User: A phenylalanine on a strand of the single-stranded DNA-binding protein from Catenibacterium sits amid the site covered by a 94-residue minibinder.

The target is: MYNQVFLVGRLAQMPDYEIINNYRKDALIHIMVYRPFDEVKGCRDYDLVPIILWRGLAEMINDTCHVGSVIAVKGRLNDLEDKPDYQGYRVMSVRAESFEVLDEKLKELQKPLTM

The starting binder is: SSSRTEGYLEILAEVFENMGLSDEQQKMFDKVLDVFQKLMDEKGIDVGELLSIVMIFDEDTLFAEFVFKDADGEIREVEIEVDANGEVISESAS

A model of the two together, with the target as the first chain:
């Protein structure tokens, strides 16, 4: 069985240093990943994907990113065993293995959309 | 010209190369990028702003979903699935 996910999305929050246990300093971010285009009234057009980061990765995000930064994340889907089910659903997250910041690479290509 | 799409794909190739793909994963990824470019050319669409990418590697397949705004500001979705031999399993653009 294979469990590997690569995501490109936009940073929705800077790392929140949640201590899951006394021996690890994991951090939490969410990234915005856009949904296919069904216009459902009242629904967001993106998913907030929870990403769990080792402290070193989180510090690199603090040093190189801001809210809205485009990042690529390689990781695995994990459930959060210590979190209660939400309305009968398991709480899932992506455990990050690595990431890359795309913002500077994209600056020369991207132009703001004219509204 | 499709220079913006081509530029995005060159950046993505560089980024994912740095993320430690296996040789077989790299082959599948390269094929996905080729198919994406062909679809954009066929549809006459150029990427304006990349919104998100989801890639799921199975043992012998790659599924990729690209969501982006085109040059006219329309939001587009492209889905591509290839196998480990580089054969296209499915492709769609909307």
């Amino acid at each position: 069985m294979y469990n590997q996910v690569f995501l490109v999305g936009r940073l929705a929050q800077m790392p929140d240093y949640e201590i899951i246990n006394n021996y690890r300093k994991d951090a939490l971010i969410h990234i915005m990943v856009y949904r296919p285009f069904d216009e459902v009234k009242g629904c967001r057009d993106y998913d907030l994907v929870p990403i769990i980061l080792w402290r070193g990765l989180a510090e690199m995000i603090n040093d190189t990113c801001h809210v809205g930064s485009v990042i690529a994340v390689k990781g695995r889907l994990n459930d959060l065993e210590d979190k209660p089910d939400y309305q009968g659903y398991r709480v899932m997250s992506v455990r990050a293995e690595s990431f890359e910041v795309l913002d500077e690479k994209l600056k020369e290509l991207q132009k703001p959309l004219t509204m | 010209s499709s220079s913006r799409t081509e530029g995005y794909l060159e950046i993505l190739a560089e980024v994912f190369e740095n993320m430690g793909l296996s040789d077989e994963q790299q082959k599948m990824f390269d094929k996905v990028l080729d198919v994406f470019q062909k679809l954009m050319d066929e549809k006459g669409i150029d990427v304006g702003e990349l919104l998100s990418i989801v890639m799921i590697f199975d043992e012998d397949t790659l599924f990729a979903e690209f969501v982006f705004k085109d040059a006219d500001g329309e939001i587009r979705e492209v889905e591509i699935e290839v196998d480990a031999n580089g054969e296209v399993i499915s492709e769609s653009a909307s």

How do they meet?

Model: All structures and outcomes here are computed predictions, with nothing measured experimentally. That phenylalanine, target Phe6, touches binder Phe16, Met19, Leu21, Met55 and Phe57. The binder's first strand pairs with the target backbone at Phe6 and Val8, while its first helix lies against target Leu102, Lys105, Leu106 and Leu109. Its second and third strands reach the target loop around Pro36.

User: Each trial mutates the best binder so far, the parent sequence. What happens with phenylalanine 57 to glutamine, in the first strand?

Model: Predicted affinity rises sharply, and this becomes the parent sequence. Phe57 rests against target Tyr2 and Phe6, whereas Gln57 makes a backbone-to-backbone hydrogen bond with target Gln4. The longer strand pairing may explain the gain, though other contacts shift too: binder Gly20 bonds to target Lys74, and binder Phe29 replaces Met19 against target Phe6.

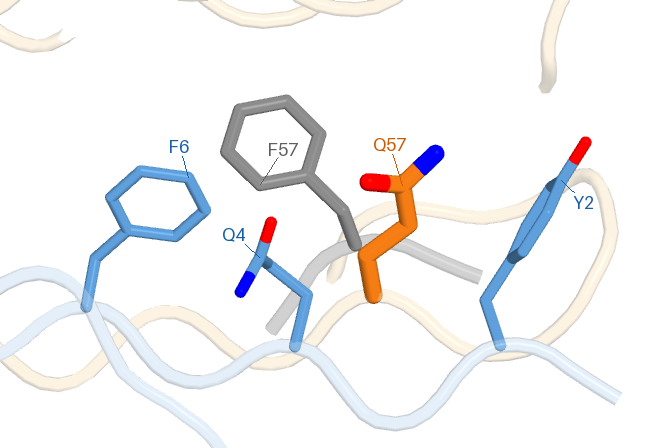
Phenylalanine 57 to glutamine, with the old side chain gray, the new one orange, and target Tyr2, Gln4 and Phe6 blue. Each close-up shows one of several predicted models, with close polar atoms joined by dashes; some don't hold up in repeat predictions, and the text doesn't count them.

User: What about asparagine 18 to histidine, in the first helix?

Model: It scores level with the parent sequence, which stays. Either side chain only grazes target Glu100, so the ring appears to add nothing.

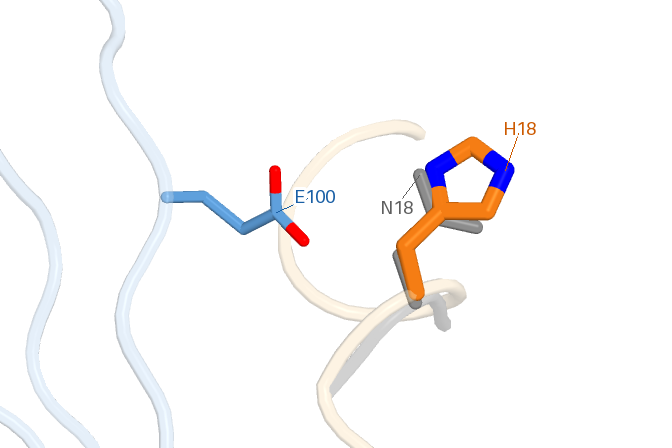
Asparagine 18 to histidine, beside target Glu100.

User: And leucine 12 to alanine, in the same helix?

Model: This is predicted to bind far worse and is dropped. Leu12 only brushes target Val8 and Leu102, and Ala12 has no lasting contact. That hardly explains so large a loss; perhaps leucine's bulk supports the helix within the binder's own fold.

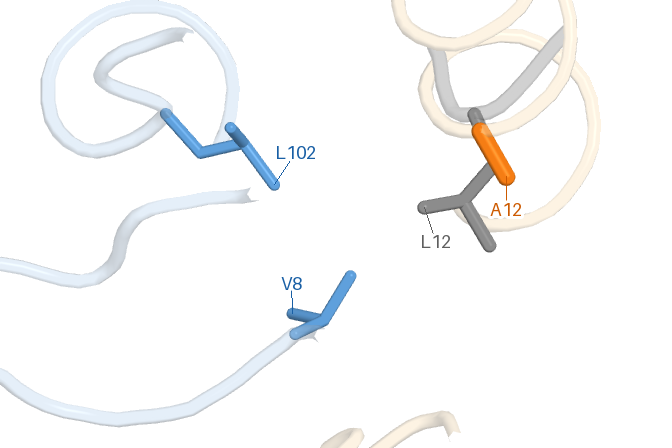
Leucine 12 to alanine, near target Val8 and Leu102.

User: How does tyrosine 8 to arginine fare, a turn earlier?

Model: It scores far below the parent sequence. Tyr8 lies against target Leu106 and Leu109 and hydrogen-bonds to Gln110, while Arg8 keeps only Leu109. Binder Val15 also loses target Lys105. A flexible, charged side chain probably covers these leucines less well than an aromatic ring.

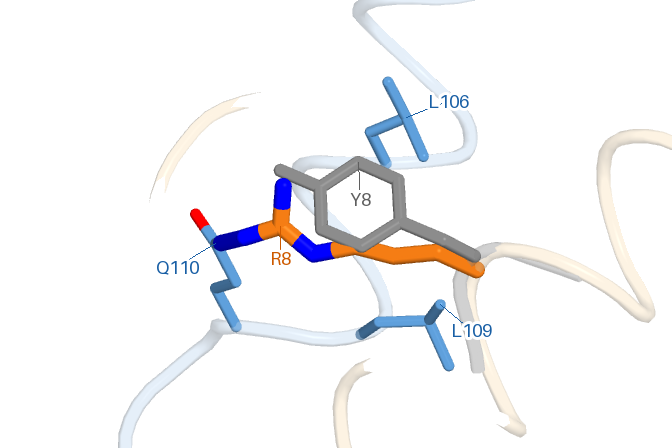
Tyrosine 8 to arginine, with target Leu106, Leu109 and Gln110.

User: What does glutamine 25 to tyrosine do in the second helix?

Model: Predicted affinity falls, so glutamine stays. Gln25 skims target Gln4 and Phe6, and Tyr25 settles against Gln4. Meanwhile binder Met19 regains target Phe6 and binder Phe29 loses it. This exchange does not clearly explain the decline.

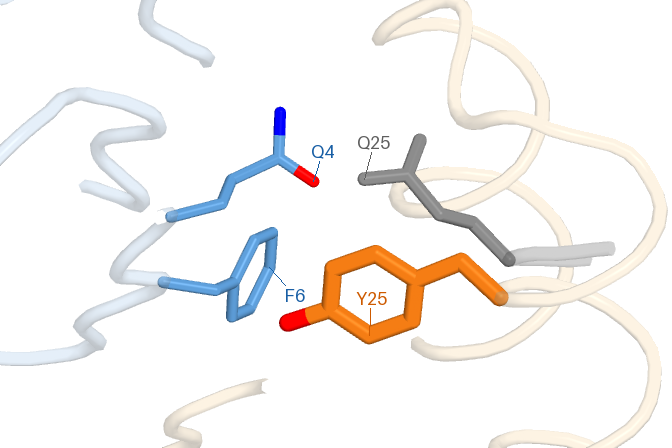
Glutamine 25 to tyrosine, near target Gln4 and Phe6.

User: Suppose a trial combines arginine 4 to tryptophan in the first helix, isoleucine 53 to lysine in the first strand, and glutamate 59 to methionine in a loop?

Model: Predicted affinity is far lower, and none is kept. In the parent sequence, Arg4 bonds to the backbone of target Leu109 and Lys111, Ile53 pairs with and leans on target Val8, and Glu59 grazes target Met1 and Tyr2. The mutant cannot be placed reliably, so its contacts are unknown. A charge against nonpolar Val8 is a plausible cause, but no mutation is isolated.

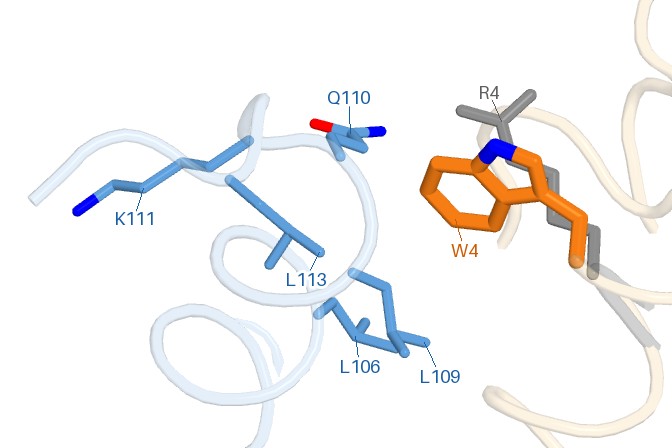
Arginine 4 to tryptophan, with target Leu106, Leu109, Gln110, Lys111 and Leu113.

User: What of aspartate 58 to serine, in the first strand?

Model: Predicted affinity is essentially unchanged, and aspartate stays. Both residues lightly touch target Met1 and Tyr2, suggesting the charge matters little here.

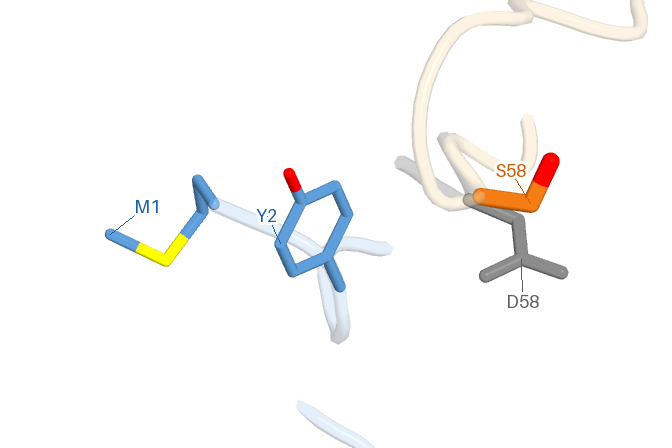
Aspartate 58 to serine, beside target Met1 and Tyr2.

User: And methionine 19 to leucine, at the end of the first helix?

Model: It is predicted to bind better and becomes the parent sequence. Met19 contacts target Ala72, Val73, Lys74 and Glu100. Leu19 trades Val73 for Ser98 and Phe99, and its backbone hydrogen bond moves from Lys74 to Ser98. Binder Phe16, Asn18 and Gln25 also engage target Val8, Glu100 and Gln4, respectively, although binder Phe29 leaves target Phe6. The branched, still nonpolar side chain may seat the helix more snugly on the target's strands.

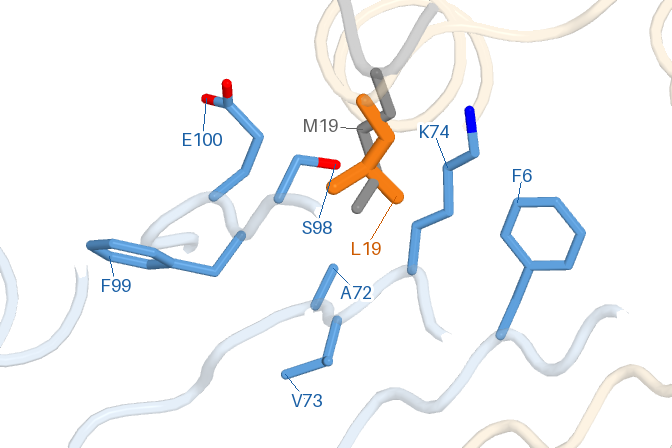
Methionine 19 to leucine, among target Phe6, Ala72, Val73, Lys74, Ser98, Phe99 and Glu100.

User: How about isoleucine 53 to valine, in the first strand?

Model: The two score about equally, so isoleucine remains. Valine preserves both the backbone pairing and the side-chain contact with target Val8, as suits another nonpolar, strand-favoring residue.

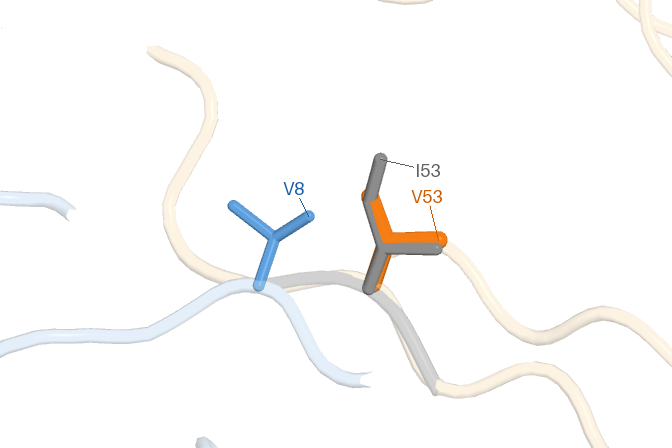
Isoleucine 53 to valine, against target Val8.

User: What follows from phenylalanine 16 to isoleucine, in the first helix?

Model: Predicted affinity falls steeply. Phe16 spans target Phe6 and Val8, but Ile16 reaches only Phe6. Its neighbors rearrange, with binder Leu19 losing target Ala72 and binder Gly20 losing its bond to target Lys74. The smaller side chain probably cannot fill the ring's space.

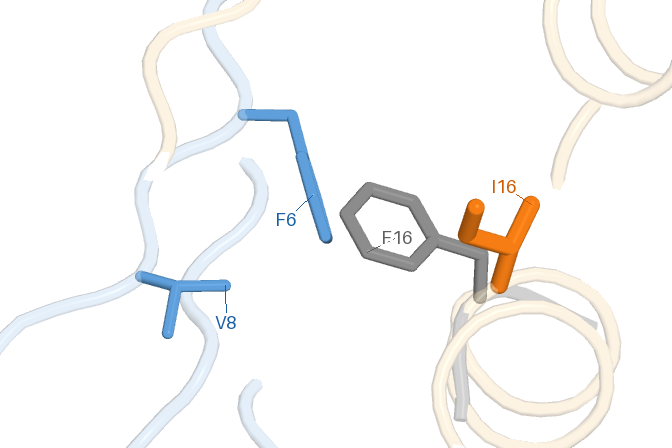
Phenylalanine 16 to isoleucine, with target Phe6 and Val8.

User: Take glutamate 10 to lysine in the first helix, isoleucine 45 to valine in a loop, and isoleucine 53 to valine together. What results?

Model: Predicted affinity holds steady, and the parent sequence stands. Positions 10 and 45 have no persistent target contact before or after, and Val53 again holds target Val8 as isoleucine does.

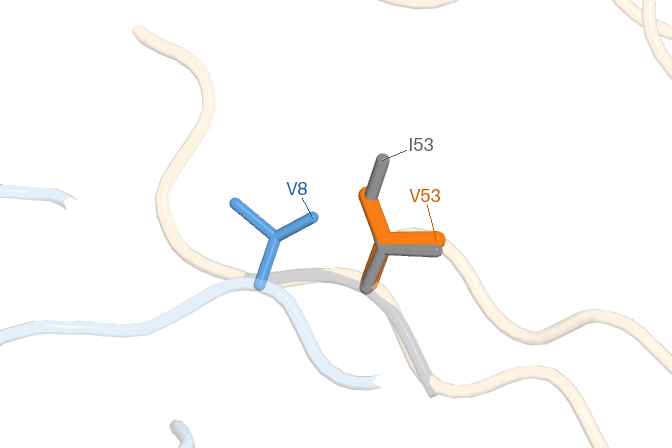
Isoleucine 53 to valine, next to target Val8.

User: And aspartate 58 to threonine?

Model: It scores on a par with the parent sequence and is not adopted. Thr58 gives up the faint contact with target Met1 and Tyr2, and binder Gln25 loses its bond to target Gln4, apparently at little cost.

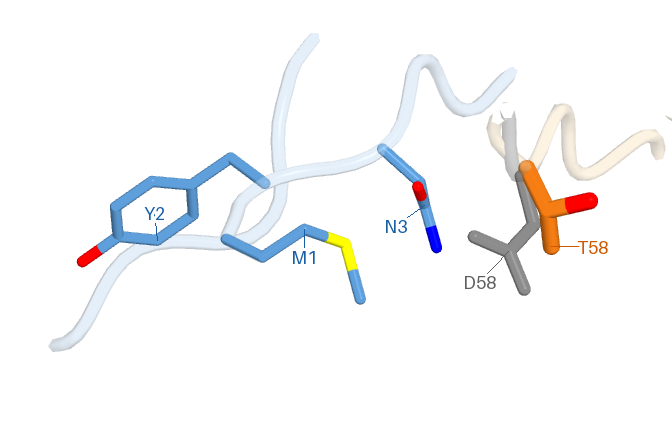
Aspartate 58 to threonine, near target Met1, Tyr2 and Asn3.

User: What about glycine 48 to asparagine, early in the first strand?

Model: It is predicted to bind about as well, so glycine stays. Neither residue makes lasting contact with the target.

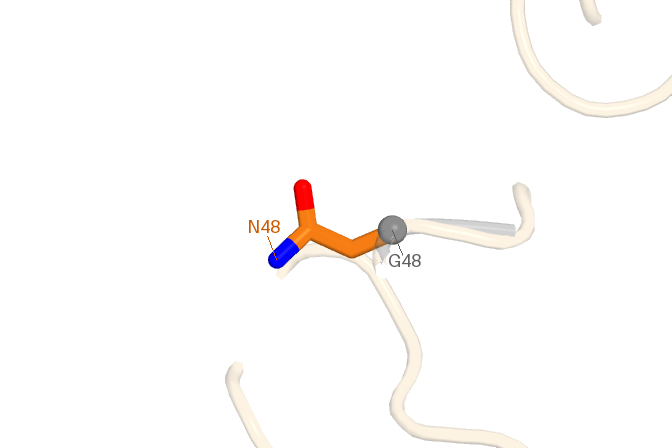
Glycine 48 to asparagine, with no target residue close enough to draw.

User: How does glutamate 65 to aspartate do, in the second strand?

Model: Predicted affinity hardly moves, leaving the parent sequence in place. Glu65 merely brushes target Tyr34 and Pro36, so little seems lost when the shorter aspartate no longer reaches them.

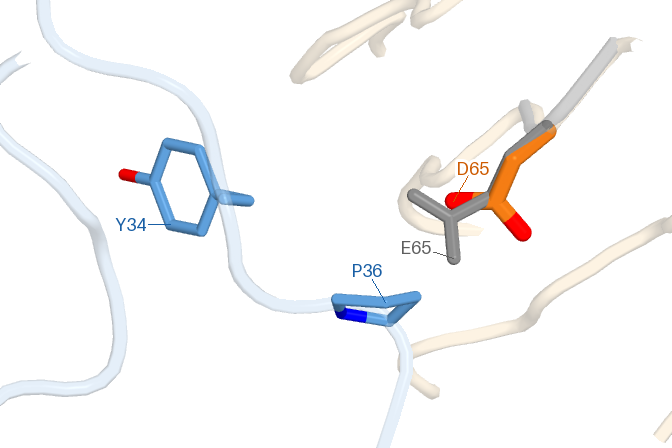
Glutamate 65 to aspartate, near target Tyr34 and Pro36.

User: What if arginine 4 to glutamine and glycine 7 to isoleucine, in the first helix, join methionine 55 to isoleucine in the first strand?

Model: The combination scores far below the parent sequence. Binder Gln4 bonds to target Gln110 and Ile7 rests on target Leu109, where the old residues make only glancing contact. Binder Glu14 gains a salt bridge to target Lys105. Ile55 keeps methionine's pairing and contact with target Phe6, but backbone bonds from binder Leu51 to target Arg10 and binder Gln57 to target Gln4 disappear. A loosened strand may outweigh the helix's gains, though no single mutation can be blamed.

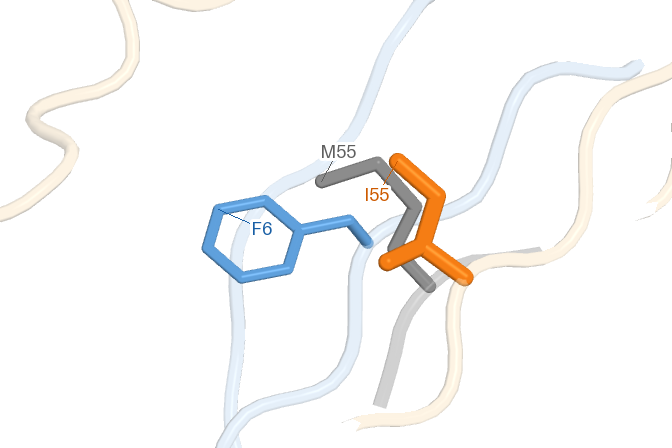
Methionine 55 to isoleucine, against target Phe6.

User: And serine 2 to asparagine near the chain's start, isoleucine 53 to valine, and glutamate 77 to threonine in the third strand?

Model: Predicted affinity is much the same, and none carries forward. Position 2 stays clear of the target, and Val53 retains target Val8. Thr77 keeps glutamate's contact with target Pro36 and adds a hydrogen bond to the backbone of Phe37, without evident benefit.

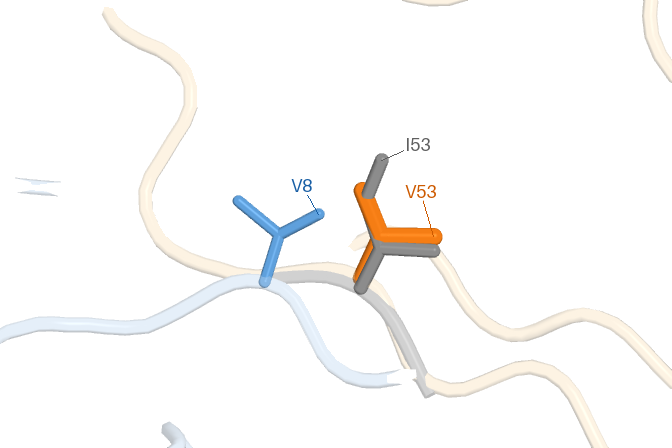
Isoleucine 53 to valine, alongside target Val8.

User: What comes of methionine 55 to asparagine and isoleucine 56 to methionine, in the first strand, with glutamate 65 to aspartate?

Model: This design is predicted to bind far worse and is discarded. Asn55 still pairs with and touches target Phe6, position 56 still skims target Gln4, and Asp65 grazes only target Pro36. However, binder Gln57 again loses its backbone bond to target Gln4. Since Asp65 alone is neutral, the first-strand mutations are likelier causes. Polar asparagine may suit the aromatic ring poorly, but it is not tested alone.

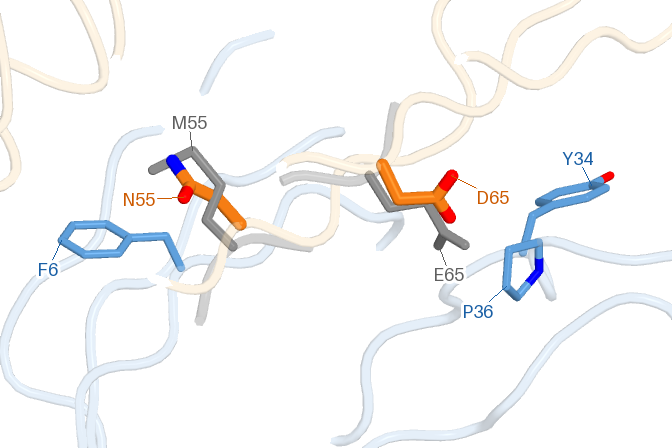
Methionine 55 to asparagine and glutamate 65 to aspartate, with target Phe6, Tyr34 and Pro36.

User: How about phenylalanine 16 to tyrosine?

Model: Predicted affinity is lower, so phenylalanine stays. Tyr16 holds neither target Phe6 nor Val8. Its hydroxyl presumably fits this nonpolar spot badly; taken with isoleucine, this suggests that both shape and polarity matter.

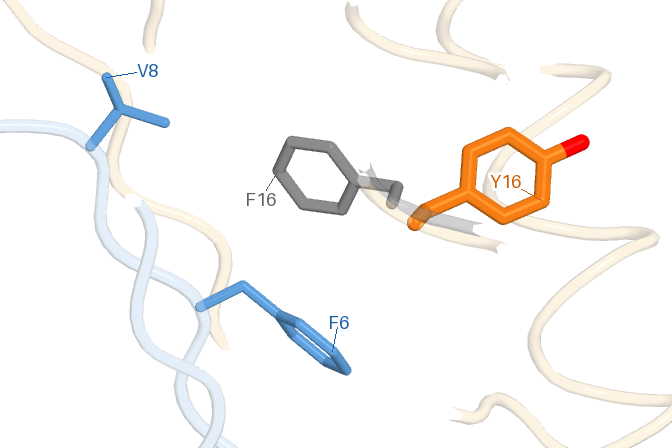
Phenylalanine 16 to tyrosine, near target Phe6 and Val8.

User: What happens with glutamate 65 to arginine, isoleucine 75 to arginine and serine 94 to histidine, in the second, third and fourth strands?

Model: The trio scores above the parent sequence and replaces it. Where Glu65 and Ile75 only brush the target loop, both arginines lie against its Pro36. Arg65 bonds to the backbone of target Tyr34, while Arg75 bonds to that of target Arg35 and forms a salt bridge with Asp45. Position 94 has no lasting contact either way, and binder Leu50 loses its bond to target Arg10. Long, positive side chains plausibly suit the loop's carbonyls and acidic group, but their separate contributions are unknown.

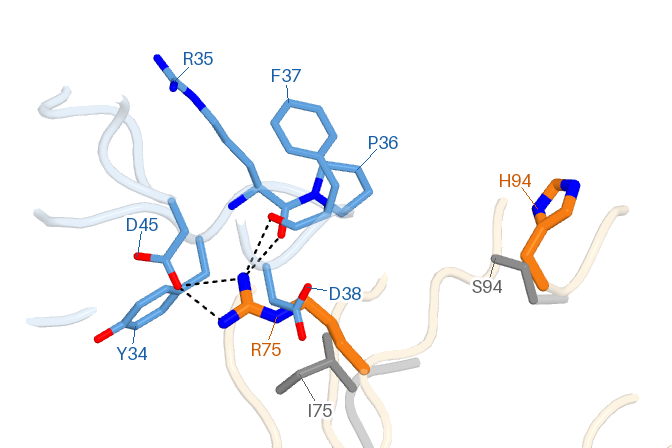
Isoleucine 75 to arginine and serine 94 to histidine, with target Tyr34 through Asp38 and Asp45.

User: Which design is best overall?

Model: The one carrying Leu19, Gln57, Arg65, Arg75 and His94, whose predicted affinity is far higher than the starting binder's.

Its sequence is: SSSRTEGYLEILAEVFENLGLSDEQQKMFDKVLDVFQKLMDEKGIDVGELLSIVMIQDEDTLFARFVFKDADGERREVEIEVDANGEVISESAH

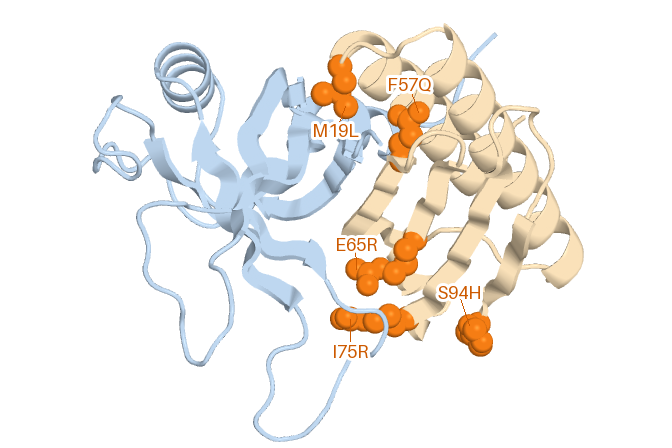
The final complex, with the target pale blue, the binder pale orange, and side chains that differ from the start as orange spheres.

User: So what does this target want from a binder?

Model: The predictions favor a binder strand paired with target Val8, Phe6 and Gln4, with isoleucine or valine at 53, methionine retained at 55, and glutamine rather than phenylalanine at 57. On the first helix they favor tyrosine at 8 against the target's leucines, leucine at 12, phenylalanine at 16 across target Phe6 and Val8, and leucine at 19. Arginines at 65 and 75, tested only as part of a group, appear to suit target Pro36 and Asp45.

They disfavor alanine at binder position 12, isoleucine or tyrosine at 16, arginine at 8 and tyrosine at 25. Combinations that put a charge at 53, or replace Met55 and shorten the strand pairing, are also predicted to bind far worse.